A nanobody against a DUF968 domain-containing protein

The target, a DUF968 domain-containing protein from Gammaproteobacteria, or possibly one domain of it: MIPKSKAWRSERYLAWVRSLPCCMTGEEGCEAHHVIGLGWGLSGWGLKAPDSFVMPLTPWAHRMVHQRAEWQPWQVEWLQQTIRAGLTEFANDPDIREQLTHALAFIAAREGATA

The starting nanobody: EVQLVESGGGLVQAGDSLRLSCTASGRTSGIFVTAWFRQAPGKEREFVSVIFLSDGGTDYADSVRGRFSISADSAKNTVYLQMNSLKPEDTAVYYCAVAEDKESVKTPGRNAFVHWGQGTQVTVSS

This is the structural model for those sequences.
Amino acid sequence: MIPKSKAWRSERYLAWVRSLPCCMTGEEGCEAHHVIGLGWGLSGWGLKAPDSFVMPLTPWAHRMVHQRAEWQPWQVEWLQQTIRAGLTEFANDPDIREQLTHALAFIAAREGATA
Amino acid sequence: EVQLVESGGGLVQAGDSLRLSCTASGRTSGIFVTAWFRQAPGKEREFVSVIFLSDGGTDYADSVRGRFSISADSAKNTVYLQMNSLKPEDTAVYYCAVAEDKESVKTPGRNAFVHWGQGTQVTVSS
């Protein structure tokens, strides 16, 4: 059974992500961008991915990912980098750690299936 | 490796125009987007304009929209930034940068824009 009724939300995690440099350009001043596309079933049709599936992007870079599908494959590496950094930052927060661990496993499963 | 050379910078007065050029050489086949960034003294680098080589689509920072125009000459591997109605706040070093599509990247990394020029100075006096 695949749980789909709840998307994990954590303002503590999002605030930390916004403090990171932009994945696209390295600039400061980021938003927390929720993953889109990729065929993962996490977004689209009014659905927003869990907060564990975010990456830091400036407002311009965030707009580019929404406007240009050429950027979508980059999100995989950007998510993995963000999540691994988060596992270090929140090693002592069991809720965040559990969700980030799950997200990393989810991504690894999708990368193996799509390779 | 990709090399990028910017040119066309200089000292001008407010209201003047300049055209910057960014010429790419080396292994350019994977480049899908060229962008201009700028960095004023004591400030962070900021996005200025972008052009996508696949369809010629463009975008601009709000501070330059309507004054700057980006274009490409694919035969020359050159991207231009036409800067009109220049203001003192446009004073900066202007950098061009390119991103390759994800399948073309040989050294995976966080930033997609990994190839940068050395920059060209634009100074707008009042």
């Amino acid at each position: 059974m695949i749980p789909k009724s709840k998307a994990w939300r954590s303002e503590r995690y999002l605030a930390w992500v916004r403090s990171l440099p932009c994945c696209m350009t390295g600039e400061e001043g980021c938003e927390a961008h929720h993953v889109i596309g990729l065929g993962w079933g996490l977004s689209g049709w009014g659905l927003k991915a869990p907060d564990s599936f975010v990456m830091p992007l400036t407002p311009w870079a965030h707009r580019m990912v929404h406007q240009r599908a050429e950027w979508q494959p980059w999100q995989v590496e950007w998510l993995q980098q963000t999540i691994r950094a988060g596992l270090t930052e929140f090693a002592n927060d069991p809720d965040i750690r559990e969700q980030l661990t799950h997200a990393l496993a989810f991504i690894a499963a999708r990368e193996g299936a799509t390779a | 490796e990709v090399q990028l050379v910017e040119s066309g910078g200089g000292l001008v007065q407010a209201g003047d125009s300049l055209r910057l050029s960014c010429t790419a050489s080396g292994r350019t086949s994977g480049i899908f987007v060229t962008a201009w960034f700028r960095q004023a003294p004591g400030k962070e680098r900021e996005f200025v304009s972008v052009i996508f080589l696949s369809d010629g689509g463009t975008d601009y920072a709000d501070s330059v929209r309507g004054r700057f125009s980006i274009s490409a000459d694919s035969a020359k591997n050159t991207v231009y930034l036409q800067m009109n109605s220049l203001k003192p706040e446009d004073t900066a070093v202007y950098y061009c940068a390119v991103a390759e599509d994800k399948e073309s990247v040989k050294t995976p990394g966080r930033n997609a824009f990994v190839h940068w020029g050395q920059g060209t100075q634009v100074t707008v006096s009042s």

The site is mostly helical. Target W60, M64, W71 and W74 offer nonpolar surface among charged R63, R68, E70 and E77, and a target loop contributes C23 to E28. Residues belong to the binder unless marked as the target's, and numbering is sequential along each chain. All structures and binding effects here come from computation rather than measurement. The starting nanobody is the first lead.

1. F32I+F113L changes two rings: F32 in CDR1 rests on target E70 and W71, and F113 in CDR3 on target M24, T25, W60 and W71. With both edits present, the predicted hold loosens greatly. No reliable pose emerges; the smaller side chains may cover target W71 poorly.

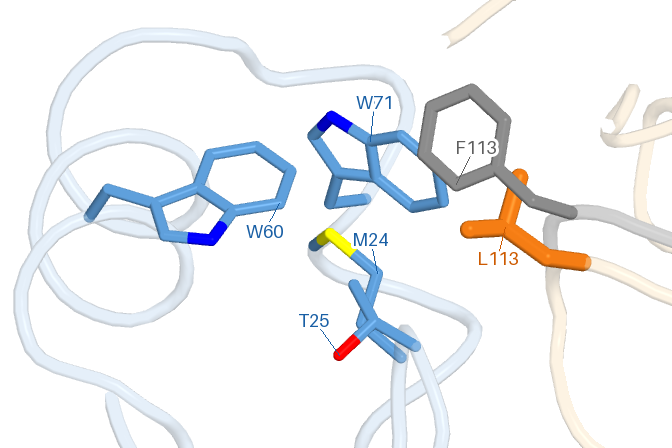
F113L beside target M24, T25, W60 and W71, with the old side chain gray, the new one orange and target residues blue. Only one of the repeated predictions is pictured each time, with dashes for its possible hydrogen bonds; the discussion ignores those that don't recur across predictions.

2. D55Y+R110H alters CDR2's salt bridge to target R68 and a CDR3 arginine that grazes target E77, W78 and Q81. The computed verdict is strongly unfavorable. The pose is uncertain, and losing the aspartate's charge is only one possible cause.

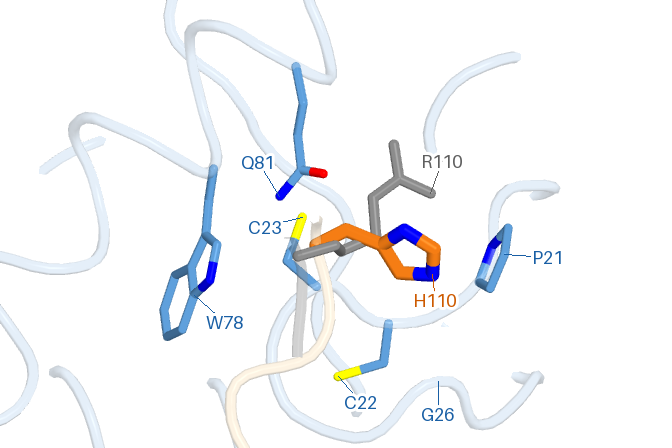
R110H with target C23, W78 and Q81.

3. F52R replaces a CDR2 ring lying against target M64 and R68. Judged against the current lead, the predicted hold is far looser. No dependable structure results, but arginine plausibly sacrifices packing while bringing positive charge near target R68.

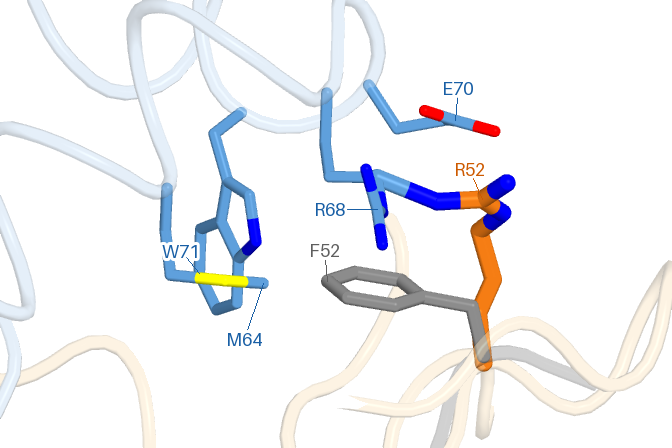
F52R with target M64, R68, E70 and W71.

4. D59K reverses a CDR2 charge that pairs with target R63, on a side chain that also touches target M64. With this edit, the hold is expected to loosen. K59 still meets target M64, but the salt bridge is gone, a loss that apparently outweighs new CDR3 backbone hydrogen bonds.

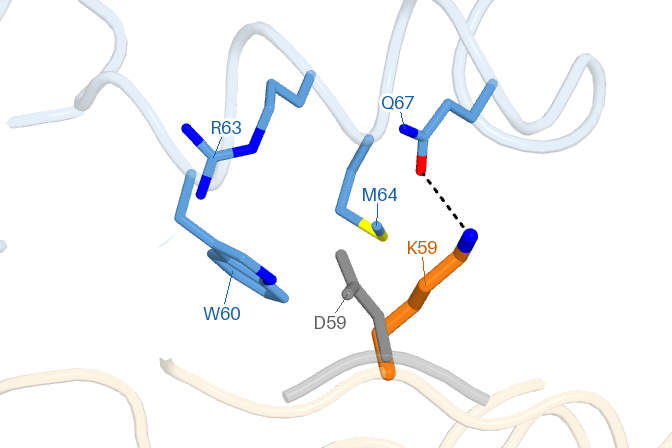
D59K with target W60, R63 and M64.

5. F32R+F52I+G109K changes the rings facing target M64, R68, E70 and W71, plus a CDR3 glycine whose backbone bonds to target E77. The modelled verdict is strongly unfavorable. Without a trustworthy pose, lost aromatic packing is just a reasonable guess.

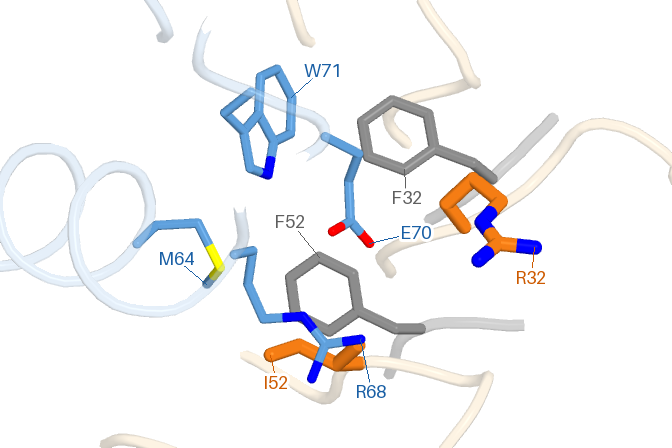
F52I and F32R with target M64, R68, E70 and W71.

6. N111W enlarges a CDR3 residue that skims target C22 to G26 and W74. The predicted hold is about as firm as the current lead's, and the edit is not kept. W111 lies along target C23 to G26 and hydrogen-bonds to the backbone of target C22. These added contacts do not explain the neutral result.

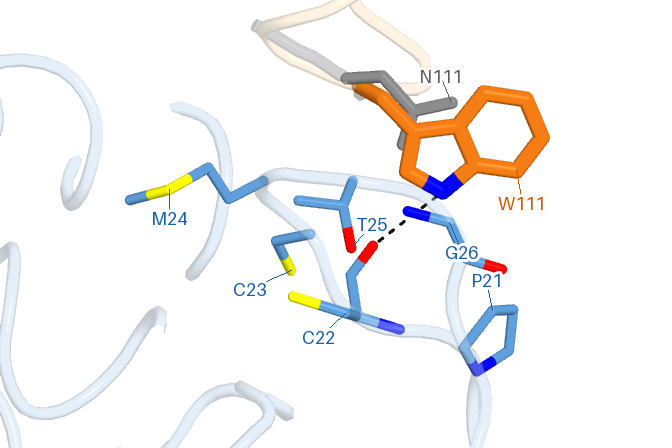
N111W with target P21 to G26.

7. D59T+P108R+N111T edits the partner of target R63, a CDR3 proline brushing target E77, and the asparagine beside the target loop. Together they loosen the computed hold. T111 settles against target C23 to T25, but T59 forms no salt bridge, R108 approaches target R84, and framework R45 loses its bond to target T25. The charge changes may both contribute.

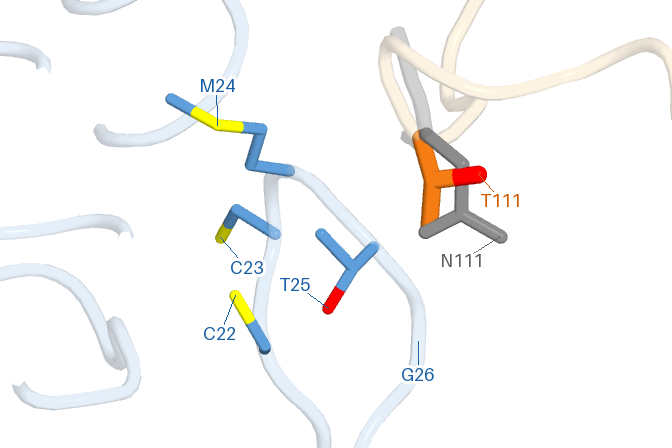
N111T with target C22 to G26.

8. G57F+K102R changes a CDR2 glycine that hardly reaches target R68, and a CDR3 lysine that lies on target P73 and W74 and pairs with target E77. The predicted verdict is favorable, and this candidate becomes the current lead. F57 covers target M64 and R68, while R102 keeps the lysine's contacts. Added packing may outweigh the loss of D59's salt bridge, though neither edit is tested alone.

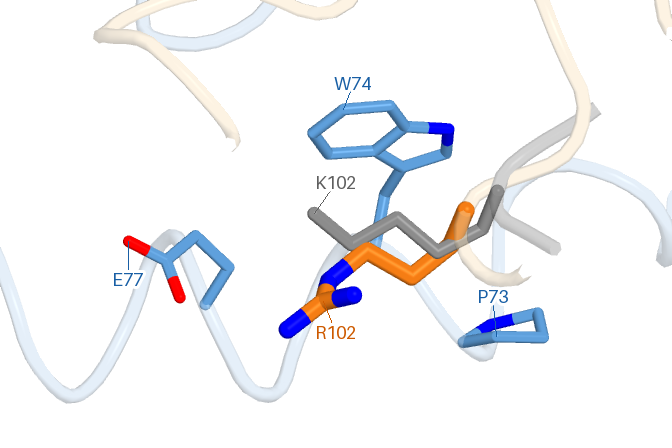
K102R with target P73, W74 and E77.

9. F32G+S54T+D55E alters the ring on target E70 and W71, a CDR2 serine grazing target R68 and E70, and the aspartate paired with target R68. Against the current lead, the modelled hold is far looser. The binder cannot be placed reliably; removing the ring may leave a gap and make CDR1 more flexible.

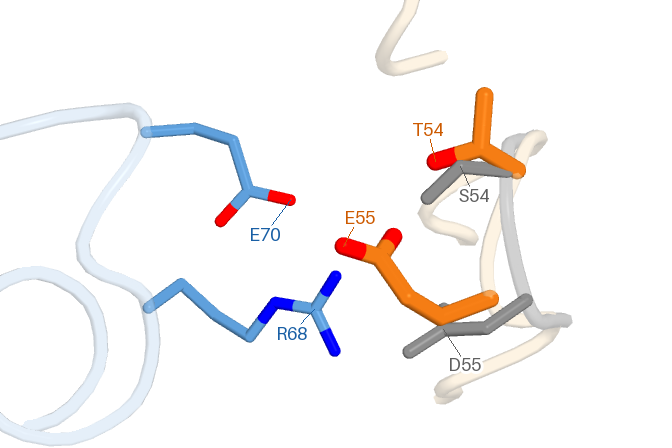
D55E and S54T, overlaid on the earlier design's pose, with target R68 and E70.

10. F32L+F52Y+P108S changes both rings that meet target E70 and W71, and the proline just touching target E77. With these edits, the hold is predicted to loosen sharply. No convincing pose appears, so perhaps even conservative changes fit this patch poorly.

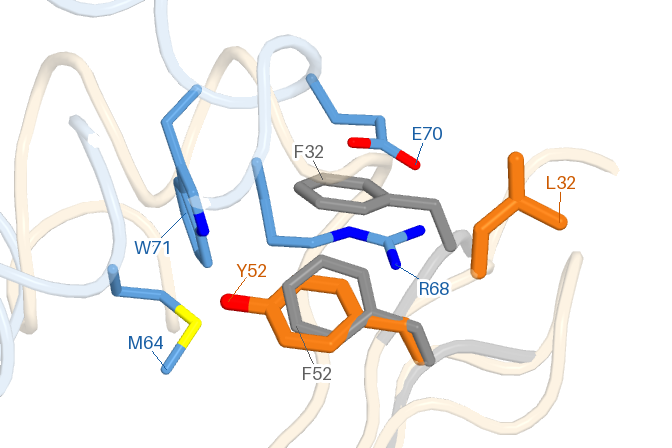
F52Y and F32L, overlaid on the earlier design's pose, with target M64, R68, E70 and W71.

11. V33A trims a CDR1 side chain resting on target W71. The computed verdict is favorable, making this the current lead. A33 has no steady target contact, but R102 gains target V76 and a salt bridge to target E111, and V114 reaches target W74. The smaller residue may let CDR3 seat better.

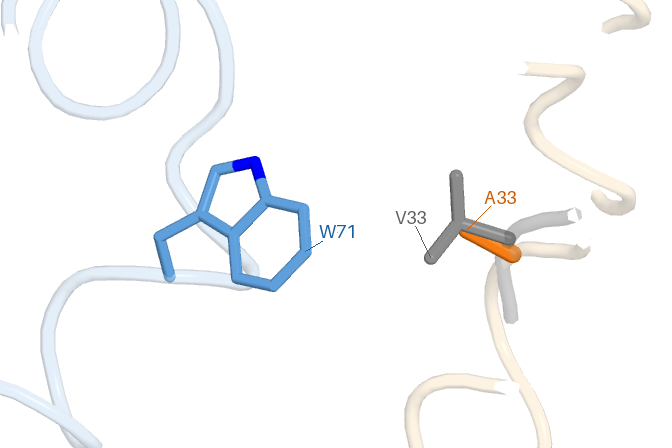
V33A with target W71.

12. D59L replaces an aspartate that now hydrogen-bonds to target W60 and touches target M64. The predicted hold is looser than the current lead's. L59 retains target M64 but loses the bond, and V50 slips off target W60. Like the lysine and threonine candidates, this suggests that aspartate's polar pairing matters here.

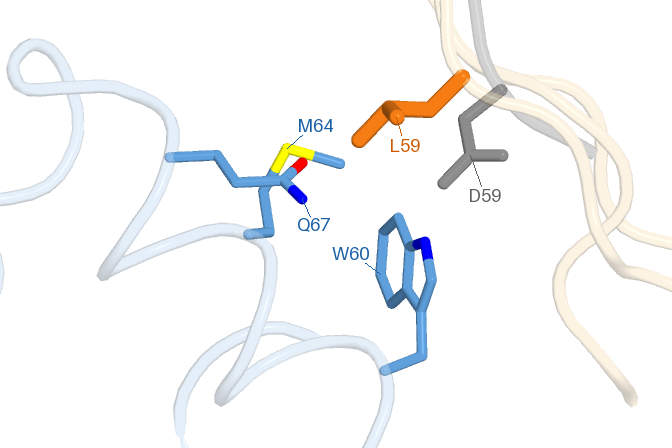
D59L with target W60, M64 and Q67.

13. F32R+F113S replaces two rings on target W71, the first also touching target E70 and the second target M24. With both edits, the expected hold loosens greatly. The pose is unresolved, but polar side chains probably suit the target tryptophan poorly.

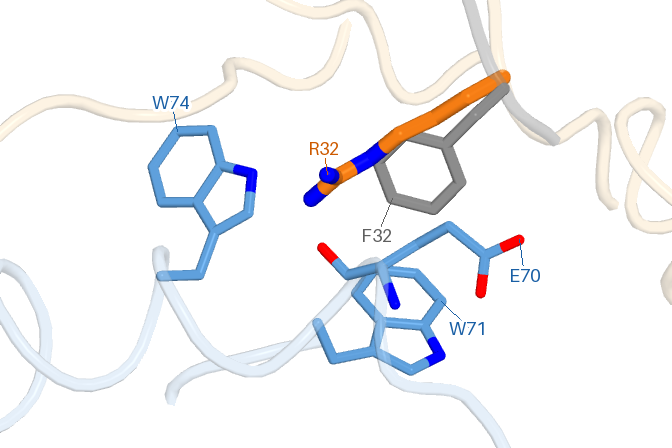
F32R, overlaid on the earlier design's pose, with target E70, W71 and W74.

14. P108H+R110I+A112V edits CDR3, where P108 now rests on target E77, R110 grazes target W74 and Q81, and A112 meets target W71 and W74. The modelled verdict is favorable, and all three edits enter the current lead. H108 and I110 make only glancing contact, V112 adds target W78, and framework E44 engages target E27 and E28. Valine may fill the space among the tryptophans better, though its effect is not isolated.

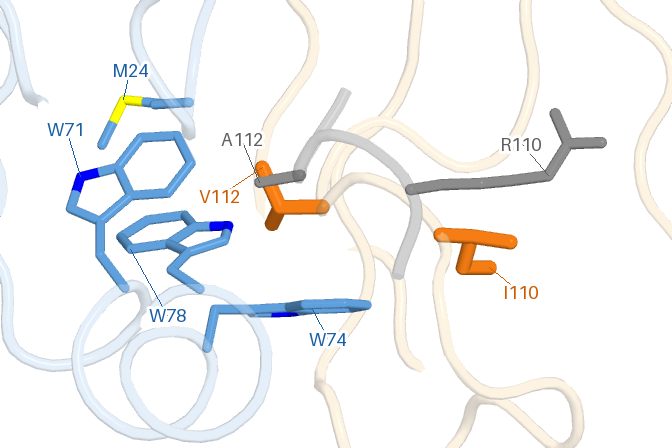
A112V and R110I with target M24, W71, W74 and W78.

15. F32I+F52Y+V112R changes the two rings on target E70 and W71, and the valine among target W71, W74 and W78. Against the current lead, the computed hold is far looser. No reliable pose is found; burying a charge among tryptophans could be costly, as could either ring edit.

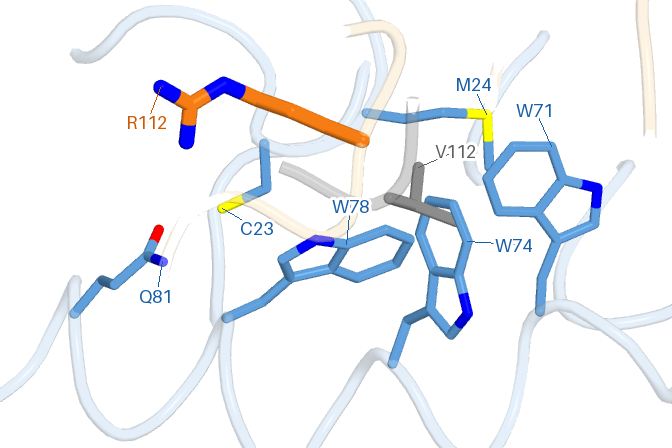
V112R with target M24, W71, W74 and W78.

16. F32Y+I110R adds a hydroxyl to the ring on target E70 and W71, and restores arginine where isoleucine skims target W74, E77 and Q81. With this pair, the predicted hold loosens greatly. Y32 hydrogen-bonds to target W71, and R110 to target W78 and Q81. However, position 32 leaves target E70 and E44 leaves the target loop, losses that may outweigh those bonds.

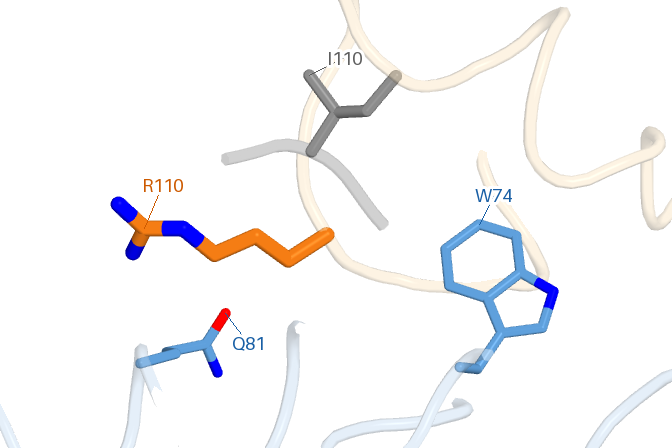
I110R with target W74 and Q81.

17. F32H+F57Y puts more polar rings where phenylalanines meet target E70 and W71, and target M64 and R68, respectively. The computed verdict is strongly unfavorable. H32 hydrogen-bonds to target W71, and Y57 keeps its packing while bonding to target Q67. Again position 32 loses target E70 and E44 loses the loop, suggesting that a polar ring at 32 shifts the fit.

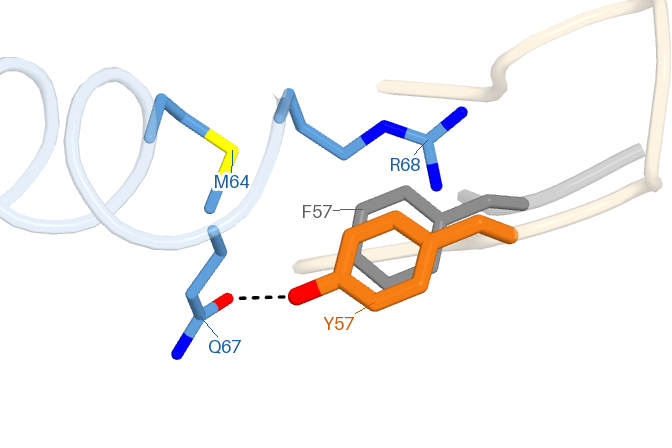
F57Y with target M64, Q67 and R68.

The best design is candidate 14, carrying V33A+G57F+K102R+P108H+R110I+A112V. It has a confidently modelled interface and is predicted to bind far better than the start.

Its sequence: EVQLVESGGGLVQAGDSLRLSCTASGRTSGIFATAWFRQAPGKEREFVSVIFLSDGFTDYADSVRGRFSISADSAKNTVYLQMNSLKPEDTAVYYCAVAEDRESVKTHGINVFVHWGQGTQVTVSS

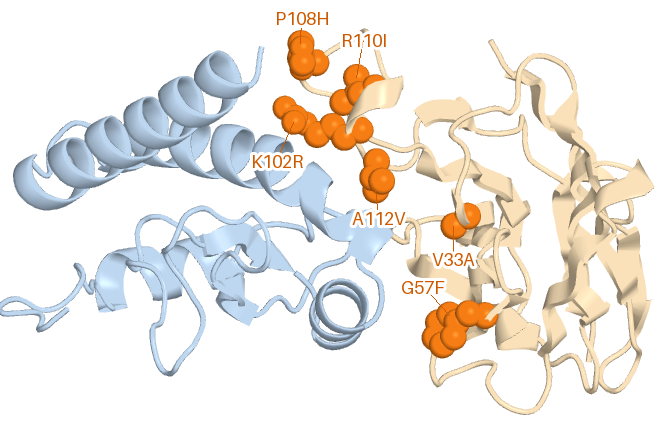
The final complex, with the target pale blue, the binder pale orange and side chains that differ from the start as orange spheres.

The predictions favor nonpolar cover for the target's helices: F32 and F113 on target W71, F52 and F57 over target M64 and R68, and a compact V112 among target W71, W74 and W78. Among these positions, only 52 is edited alone. They also favor a small alanine at 33 and matched polar partners: D55 for target R68, D59 for target W60 and R63, and a long, positive R102 reaching target E111.

They argue against arginine at 52 and against replacing D59. Every candidate that changes F32 fares far worse in the models, though always alongside other edits, so phenylalanine is the prudent choice there. Avoid trading this packing for extra hydrogen bonds, which do not by themselves ensure a firmer predicted hold.